# Mutating a minibinder against a TonB C-terminal domain

The target is a TonB C-terminal domain-containing protein from Winogradskyella.

Target sequence: MRNFVIAVIFFFSLFLSAQENEDASYPVYRGCNQELSFEETKQCTSDKIMDYIKVSFNYELAEKVFPTDLTTQFHVEFVINKKGKTEQINVKAHHKAIAVDVIQLIKRMPKFKEPGTSNGKPVETRFSVLMTIRLLA

Starting binder: MKKKSKPAFIFTKKDKDGLERKVTFYENPDEPDIPYLYDIEEIIIRNGKEFLVKEERISKEKKEKYLKYYSGYEYKEN

Backbone model:
Amino acid sequence: MRNFVIAVIFFFSLFLSAQENEDASYPVYRGCNQELSFEETKQCTSDKIMDYIKVSFNYELAEKVFPTDLTTQFHVEFVINKKGKTEQINVKAHHKAIAVDVIQLIKRMPKFKEPGTSNGKPVETRFSVLMTIRLLA
Amino acid sequence: MKKKSKPAFIFTKKDKDGLERKVTFYENPDEPDIPYLYDIEEIIIRNGKEFLVKEERISKEKKEKYLKYYSGYEYKEN
Repeated sequence: MRNFVIAVIFFFSLFLSAQENEDASYPVYRGCNQELSFEETKQCTSDKIMDYIKVSFNYELAEKVFPTDLTTQFHVEFVINKKGKTEQINVKAHHKAIAVDVIQLIKRMPKFKEPGTSNGKPVETRFSVLMTIRLLA
Repeated sequence: MKKKSKPAFIFTKKDKDGLERKVTFYENPDEPDIPYLYDIEEIIIRNGKEFLVKEERISKEKKEKYLKYYSGYEYKEN
């Protein structure tokens, strides 16, 4: 009897916590559905950002500077500001030319359809990803 | 490079300037104690060269999300 009552109270508390998280939204990249949940939007936007990077990346430049194992890595960090624009761009790469070129492609990223929000108000959102690109034979 | 199983699904898309994207889902063959995982490989093809840009092992649930994501690509089932 005691254990059953504890389980019921615990379940009710979890439900209340879930409701308090509904006030935040993640930035919406072009082509992502605005009716998605926070986590689904975050996944879609993150995938679209990574796709933009993959399509915009300068593969010709990378071929000239690949290390012996034919793999290049770079870490990308930027802020999506309250207007849905990228700023505060930081790129760390094994070669300076790649870092400079990736910074430029992030600067050219199209404005987001929506910024992130908290309690209905625009907020800044930090994005970070490690990209690995390997030349195959 | 470790040998891959036979591809289960292949999605392709051609973008401007002749860039091609190929996303391949492989059934993960090798661990009898691990349920139904897939490997995803994404290759960019540019000027006759192939670049591996994504390699990820995913659950069956995440596979379904990716199938929706790539629904606009050309599709081939093996």

Every structure and outcome described here is predicted by computation, not measured.

## 1. Arg21 to Lys, Ile44 to Thr, Lys49 to Ser

In the starting binder, Arg21 forms a salt bridge with target Asp51, Ile44 rests against target Tyr59, and Lys49 pairs with target Glu63 while touching target Leu135. By the score, the mutant is far inferior. It has no reliable placement, perhaps because the smaller, polar threonine and serine give up packing and a charge pair.

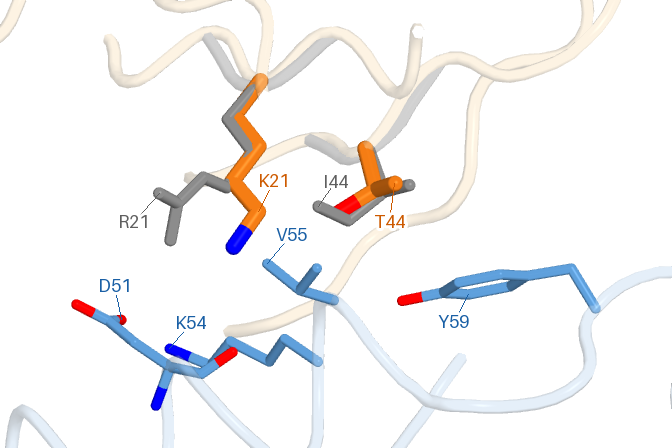
Arg21 to Lys and Ile44 to Thr are overlaid on the earlier pose, old side chains gray, new ones orange, and target Asp51 and Tyr59 blue. Each close-up shows one of several predicted models, with close polar atoms joined by dashes; a bond that most other predictions lack is treated as absent in the text.

## 2. Glu50 to Met, Leu52 to Val, Val53 to Asp

On the binder's fourth strand, Glu50 and Leu52 make backbone hydrogen bonds with target Leu136 and Arg134, respectively, and Val53 touches target Lys54 and Ile133. This mutant proves far inferior to the incumbent, still the starting design. No dependable complex emerges; aspartate, charged and poorly suited to strands, may disturb the backbone pairing.

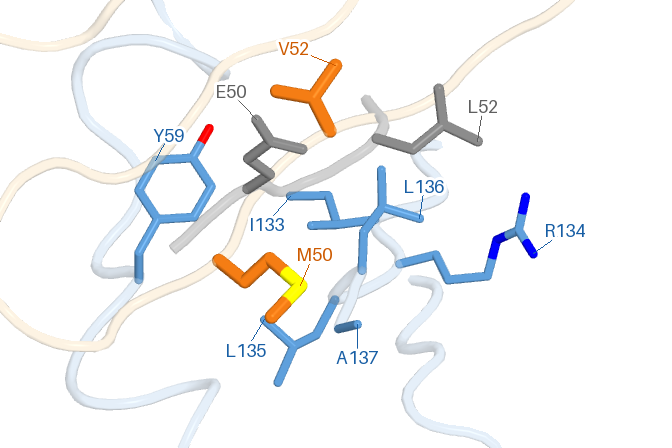
Glu50 to Met and Leu52 to Val are overlaid on the earlier pose beside target Arg134 and Leu136.

## 3. Asn47 to Lys, Lys65 to Tyr, Glu74 to Lys

Binder loop residue Asn47 hydrogen-bonds to target Glu60, while Lys65 in the helix and Glu74 lack steady contacts. The mutant is superior by the score and becomes the incumbent.

Lys47 forms a salt bridge with target Glu60. Tyr65 lies against target Gln43 and Asp47, hydrogen-bonding to both, and binder Lys54 gains a salt bridge to that aspartate. Lys74 finds no partner. The added charge pairs and aromatic packing probably help, though no mutation is isolated.

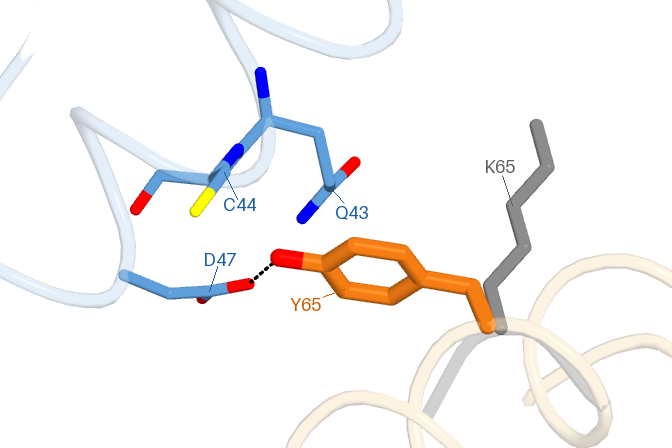
Lys65 to Tyr appears with target Gln43, Cys44 and Asp47.

## 4. Lys14 to Thr, Glu41 to Gly, Arg46 to Lys

Of these binder residues, only Arg46 steadily engages the target, touching its Tyr59 and pairing with its Glu60. The result is far inferior by the score. The mutant's position is uncertain, possibly because a flexible glycine loosens the third strand.

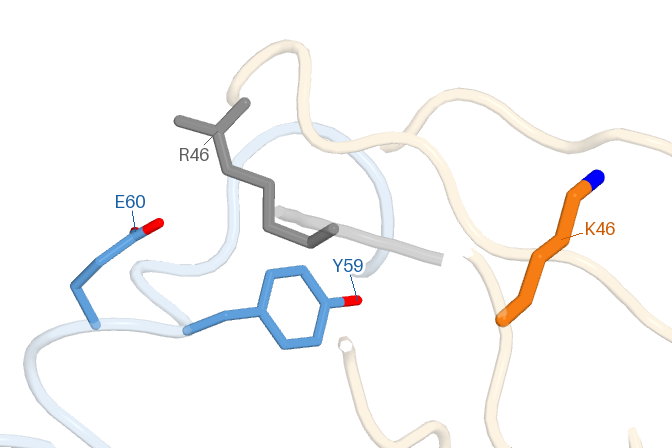
Arg46 to Lys is overlaid on the earlier pose near target Tyr59 and Glu60.

## 5. Asp15 to Leu, Arg46 to Lys, Lys54 to Arg

Binder Asp15 touches target Val55, while binder Arg46 and Lys54 pair with target Glu60 and Asp47, respectively. The score is essentially unchanged, and the incumbent stays.

Leu15 still meets target Val55, and Lys46 keeps the salt bridge but leaves target Tyr59. Arg54 loses its acidic partner and approaches the like-charged target Lys54. Lysine thus seems tolerable at 46, suggesting that the other mutations caused the preceding loss.

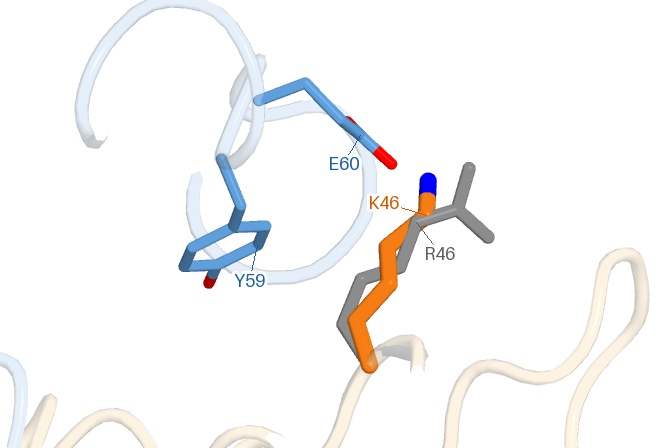
Arg46 to Lys appears with target Tyr59 and Glu60.

## 6. Lys47 to Leu, Glu50 to Leu, Tyr65 to Gln

In the incumbent, Lys47 pairs with target Glu60, Glu50 lies along target Leu136, and Tyr65 engages target Gln43 and Asp47. The score marks this mutant as far inferior. It cannot be placed with confidence, plausibly because both the loop's charge and the ring at 65 are gone.

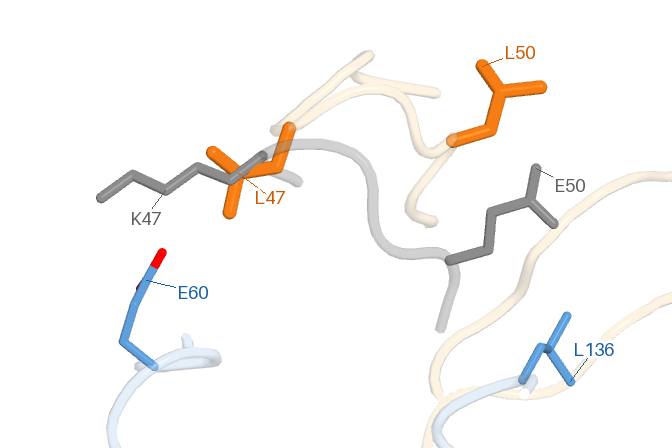
Glu50 to Leu and Lys47 to Leu are overlaid on the earlier pose with target Leu136 and Glu60.

## 7. Glu42 to Lys, Phe51 to Val, Val53 to Asp

Binder Phe51 nestles among target Tyr59, Glu63, Phe66, Ile133 and Leu135. Binder Glu42 pairs with target Lys54, which Val53 also touches. The mutant is far inferior by the score and has no trustworthy pose. Valine probably cannot fill the ring's space, and Lys42 may turn attraction into repulsion.

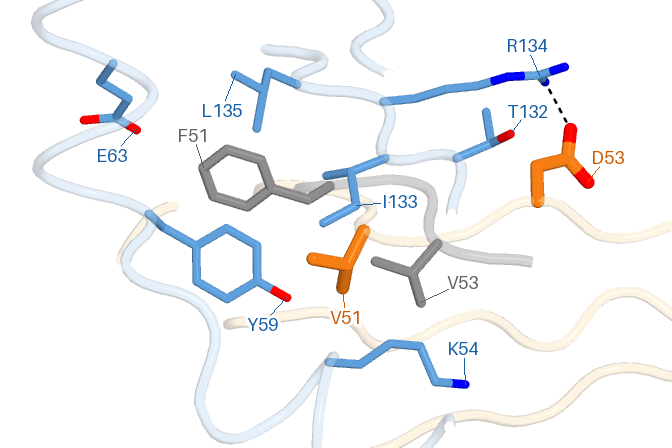
Phe51 to Val and Val53 to Asp appear with target Lys54, Tyr59 and Ile133.

## 8. Ile44 to Leu, Leu52 to Lys, Val53 to Leu

Binder Ile44 contacts target Tyr59, Leu52 lies across target Arg134 and Leu136, and Val53 meets target Lys54 and Ile133. By the score, this combination is inferior.

Both new leucines retain the old partners. Lys52 keeps its backbone bond but trades packing against target Arg134 for a close approach of like charges. That repulsion may contribute, as may losses elsewhere, including the salt bridge to target Asp47.

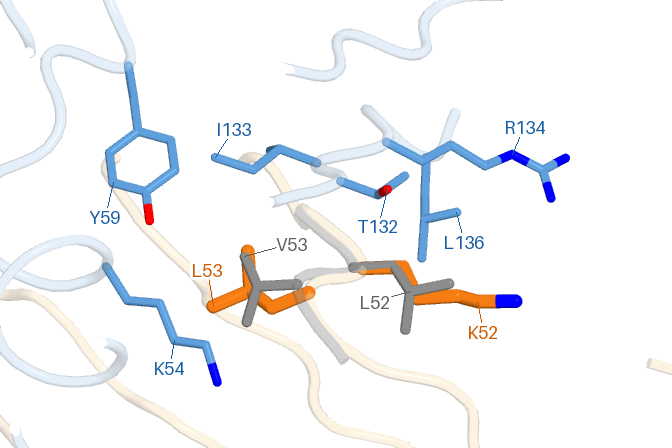
Leu52 to Lys and Val53 to Leu appear with target Lys54, Ile133 and Arg134.

## 9. Arg21 to Lys, Arg46 to Asp, Lys47 to His

All three binder residues form salt bridges: Arg21 with target Asp51, the others with target Glu60. The mutant scores as far inferior. Its contacts cannot be read reliably, but an acid and a mostly neutral histidine would be expected to suit that glutamate poorly.

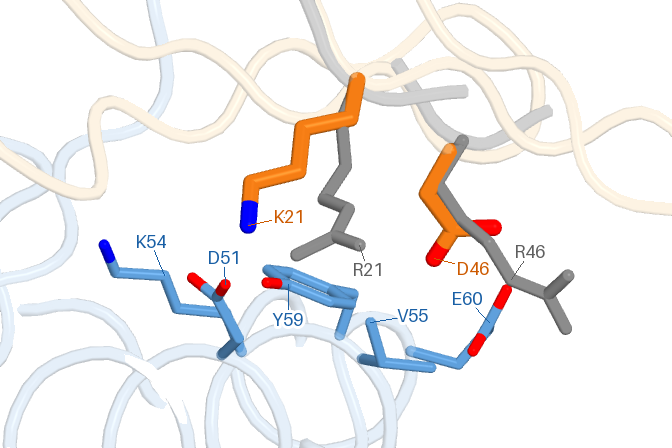
Arg21 to Lys and Arg46 to Asp are overlaid on the earlier pose near target Asp51 and Glu60.

## 10. Glu42 to Lys, Lys47 to Arg, Val53 to Asp

Binder Glu42 and Val53 both contact target Lys54, and Lys47 pairs with target Glu60. Against the incumbent, the mutant is far inferior by the score.

Arg47 preserves its salt bridge, but Lys42 loses steady contact. Asp53 pairs with target Lys54 while leaving target Ile133. The new charge pair apparently cannot make up for the lost salt bridges and hydrophobic packing.

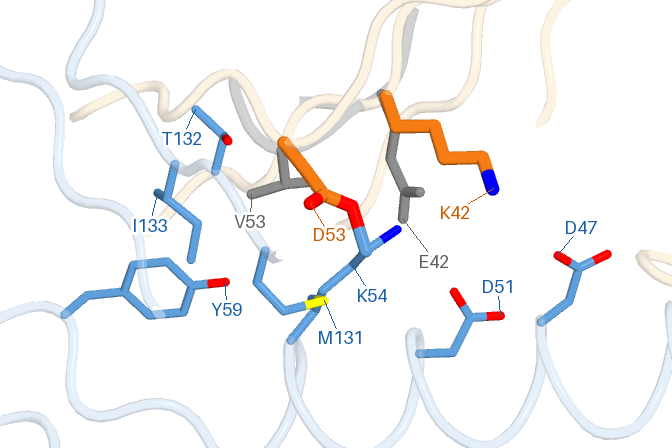
Val53 to Asp and Glu42 to Lys appear with target Asp51, Lys54 and Ile133.

## 11. Phe51 to Ile, Leu52 to Tyr, Tyr65 to Asn

Binder Phe51 occupies the patch around target Phe66, Leu52 flanks target Arg134, and Tyr65 reaches target Gln43 and Asp47. A far inferior score follows, with no convincing pose. Removing the rings at 51 and 65 may cost packing in two separate places.

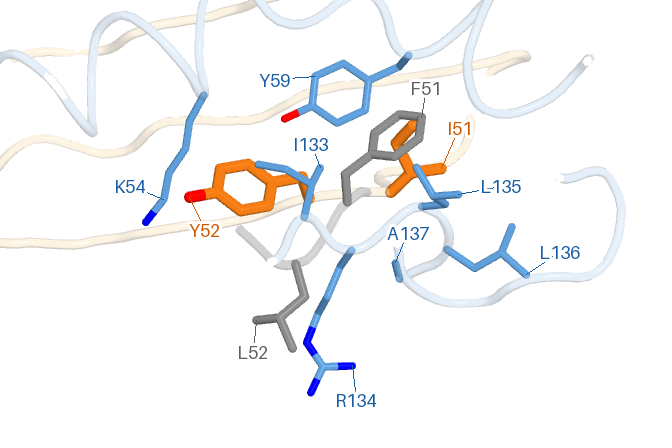
Phe51 to Ile and Leu52 to Tyr appear with target Tyr59, Arg134 and Leu135.

## 12. Pro29 to Leu, Arg46 to Lys, Lys54 to Arg

Binder loop residue Pro29 has no steady target contact; binder Arg46 and Lys54 pair with target Glu60 and Asp47. The mutant is superior by the score, and all three mutations carry forward.

Both salt bridges disappear: Lys46 only grazes target Tyr59, and Arg54 sits near target Lys54. Leu29 has no partner. Elsewhere, binder Val53 gains contact with target Tyr59, Lys62 hydrogen-bonds to target Gln43, and Tyr65 meets target Cys44.

Mutant 5 shares two of these mutations, so the difference lies in having Leu29, keeping Asp15, or both. The mutated residues' contacts do not explain the gain; the binder may settle differently.

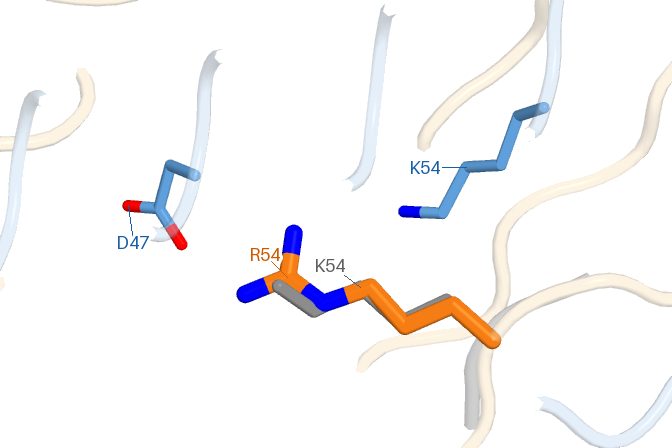
Binder Lys54 to Arg appears with target Asp47 and Lys54.

## 13. Lys2 to Asn, Pro32 to Lys, Tyr36 to Lys

None of these binder loop residues steadily touches the target. By the score, the mutant is far inferior to the new incumbent, and its placement is unreliable. Contacts offer no explanation, although the proline or tyrosine may support the fold.

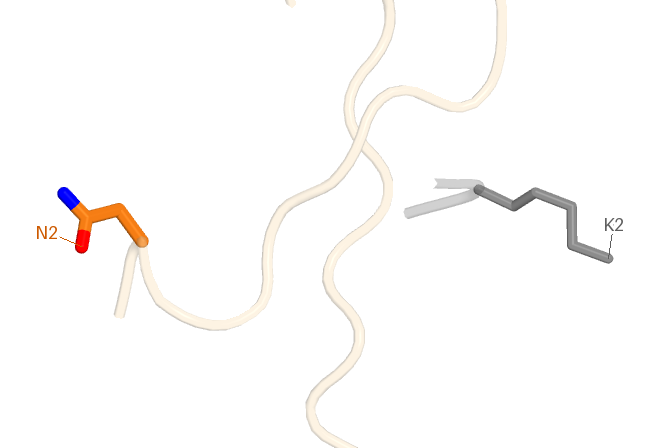
Lys2 to Asn is overlaid on the earlier pose, with no target residue near enough to draw.

## 14. Leu52 to Lys, Arg54 to Val, Tyr65 to Glu

Binder Leu52 touches target Arg134 and Leu136, Arg54 lies near target Lys54, and Tyr65 engages target Gln43, Cys44 and Asp47. The mutant emerges far inferior by the score, without a dependable pose. Repulsion is a plausible cause, since Lys52 would face an arginine and Glu65 an aspartate.

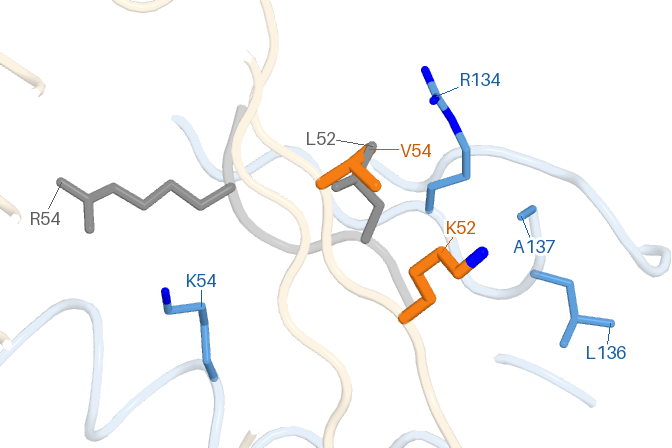
Leu52 to Lys and Arg54 to Val appear with target Lys54, Arg134 and Leu136.

## 15. Ala8 to Leu, Glu50 to Lys, Gly72 to Asp

Binder Glu50 touches target Leu136 and shares a backbone hydrogen bond with it; Ala8 and Gly72 lack steady contacts. The mutant scores about level with the incumbent, which stays. Lys50 keeps both interactions, suggesting that charge matters little here, while Tyr65 loses its hydrogen bond to the backbone of target Cys44.

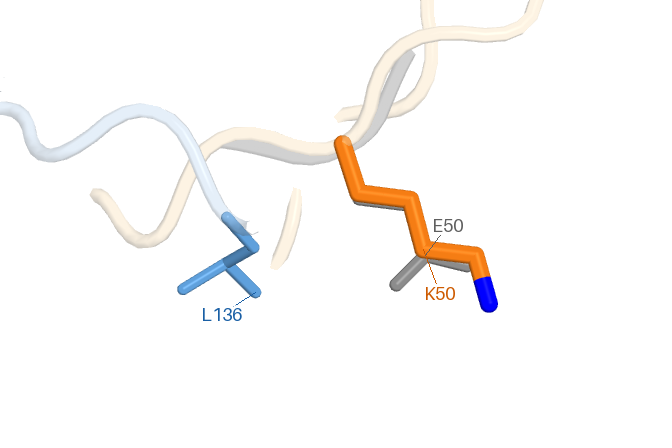
Glu50 to Lys appears with target Leu136.

## 16. Arg21 to Phe, Phe51 to Val, Leu52 to Phe

Binder Arg21 now rests on target Val55, Phe51 spans the patch around target Phe66, and Leu52 adjoins target Arg134. This mutant is far inferior by the score and yields no reliable complex. Neighbouring strand residues point opposite ways, so a ring at 52 probably cannot replace one at 51.

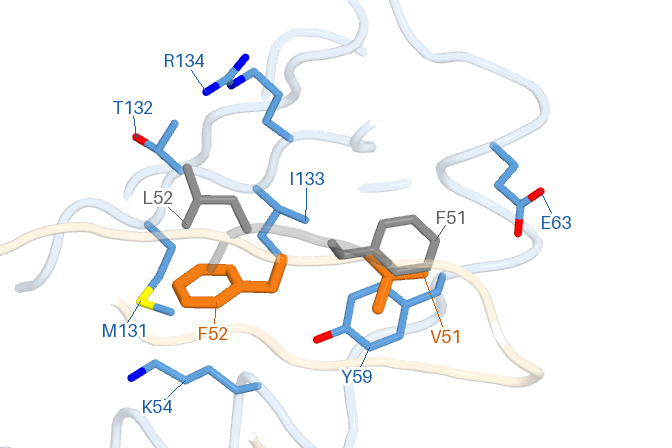
Leu52 to Phe and Phe51 to Val are overlaid on the earlier pose near target Tyr59, Ile133 and Arg134.

## What the target wants

The best design is mutant 12, which includes the mutations of mutant 3. It is far superior to the start by the score, with a confidently predicted interface.

Final binder: MKKKSKPAFIFTKKDKDGLERKVTFYENLDEPDIPYLYDIEEIIIKKGKEFLVREERISKEKKEYYLKYYSGYKYKEN

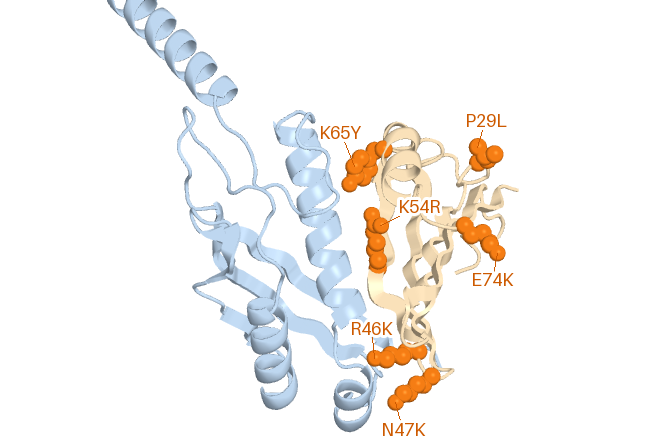
The final complex shows the target pale blue, the binder pale orange, and side chains changed from the start as orange spheres.

The predictions favor a binder strand whose backbone at 50 and 52 pairs with target Leu136 and Arg134. Position 50 accepts either charge, while the preferred side chains beside it are hydrophobic: aromatic Phe51, Leu52 and compact Val53. On the binder helix, Tyr65 and Tyr69 supply packing and hydrogen bonds around target Cys44 and Asp47. Charge complementarity favors an acid at 42 for target Lys54, and bases at 47 and 49 for target Glu60 and Glu63.

Because the mutations come in groups, individual warnings remain inferences. The predictions disfavor smaller side chains at 51 or 65, lysine at 42 or 52, and aspartate at 53. They also counsel care with residues that lack target contacts but may hold the fold together.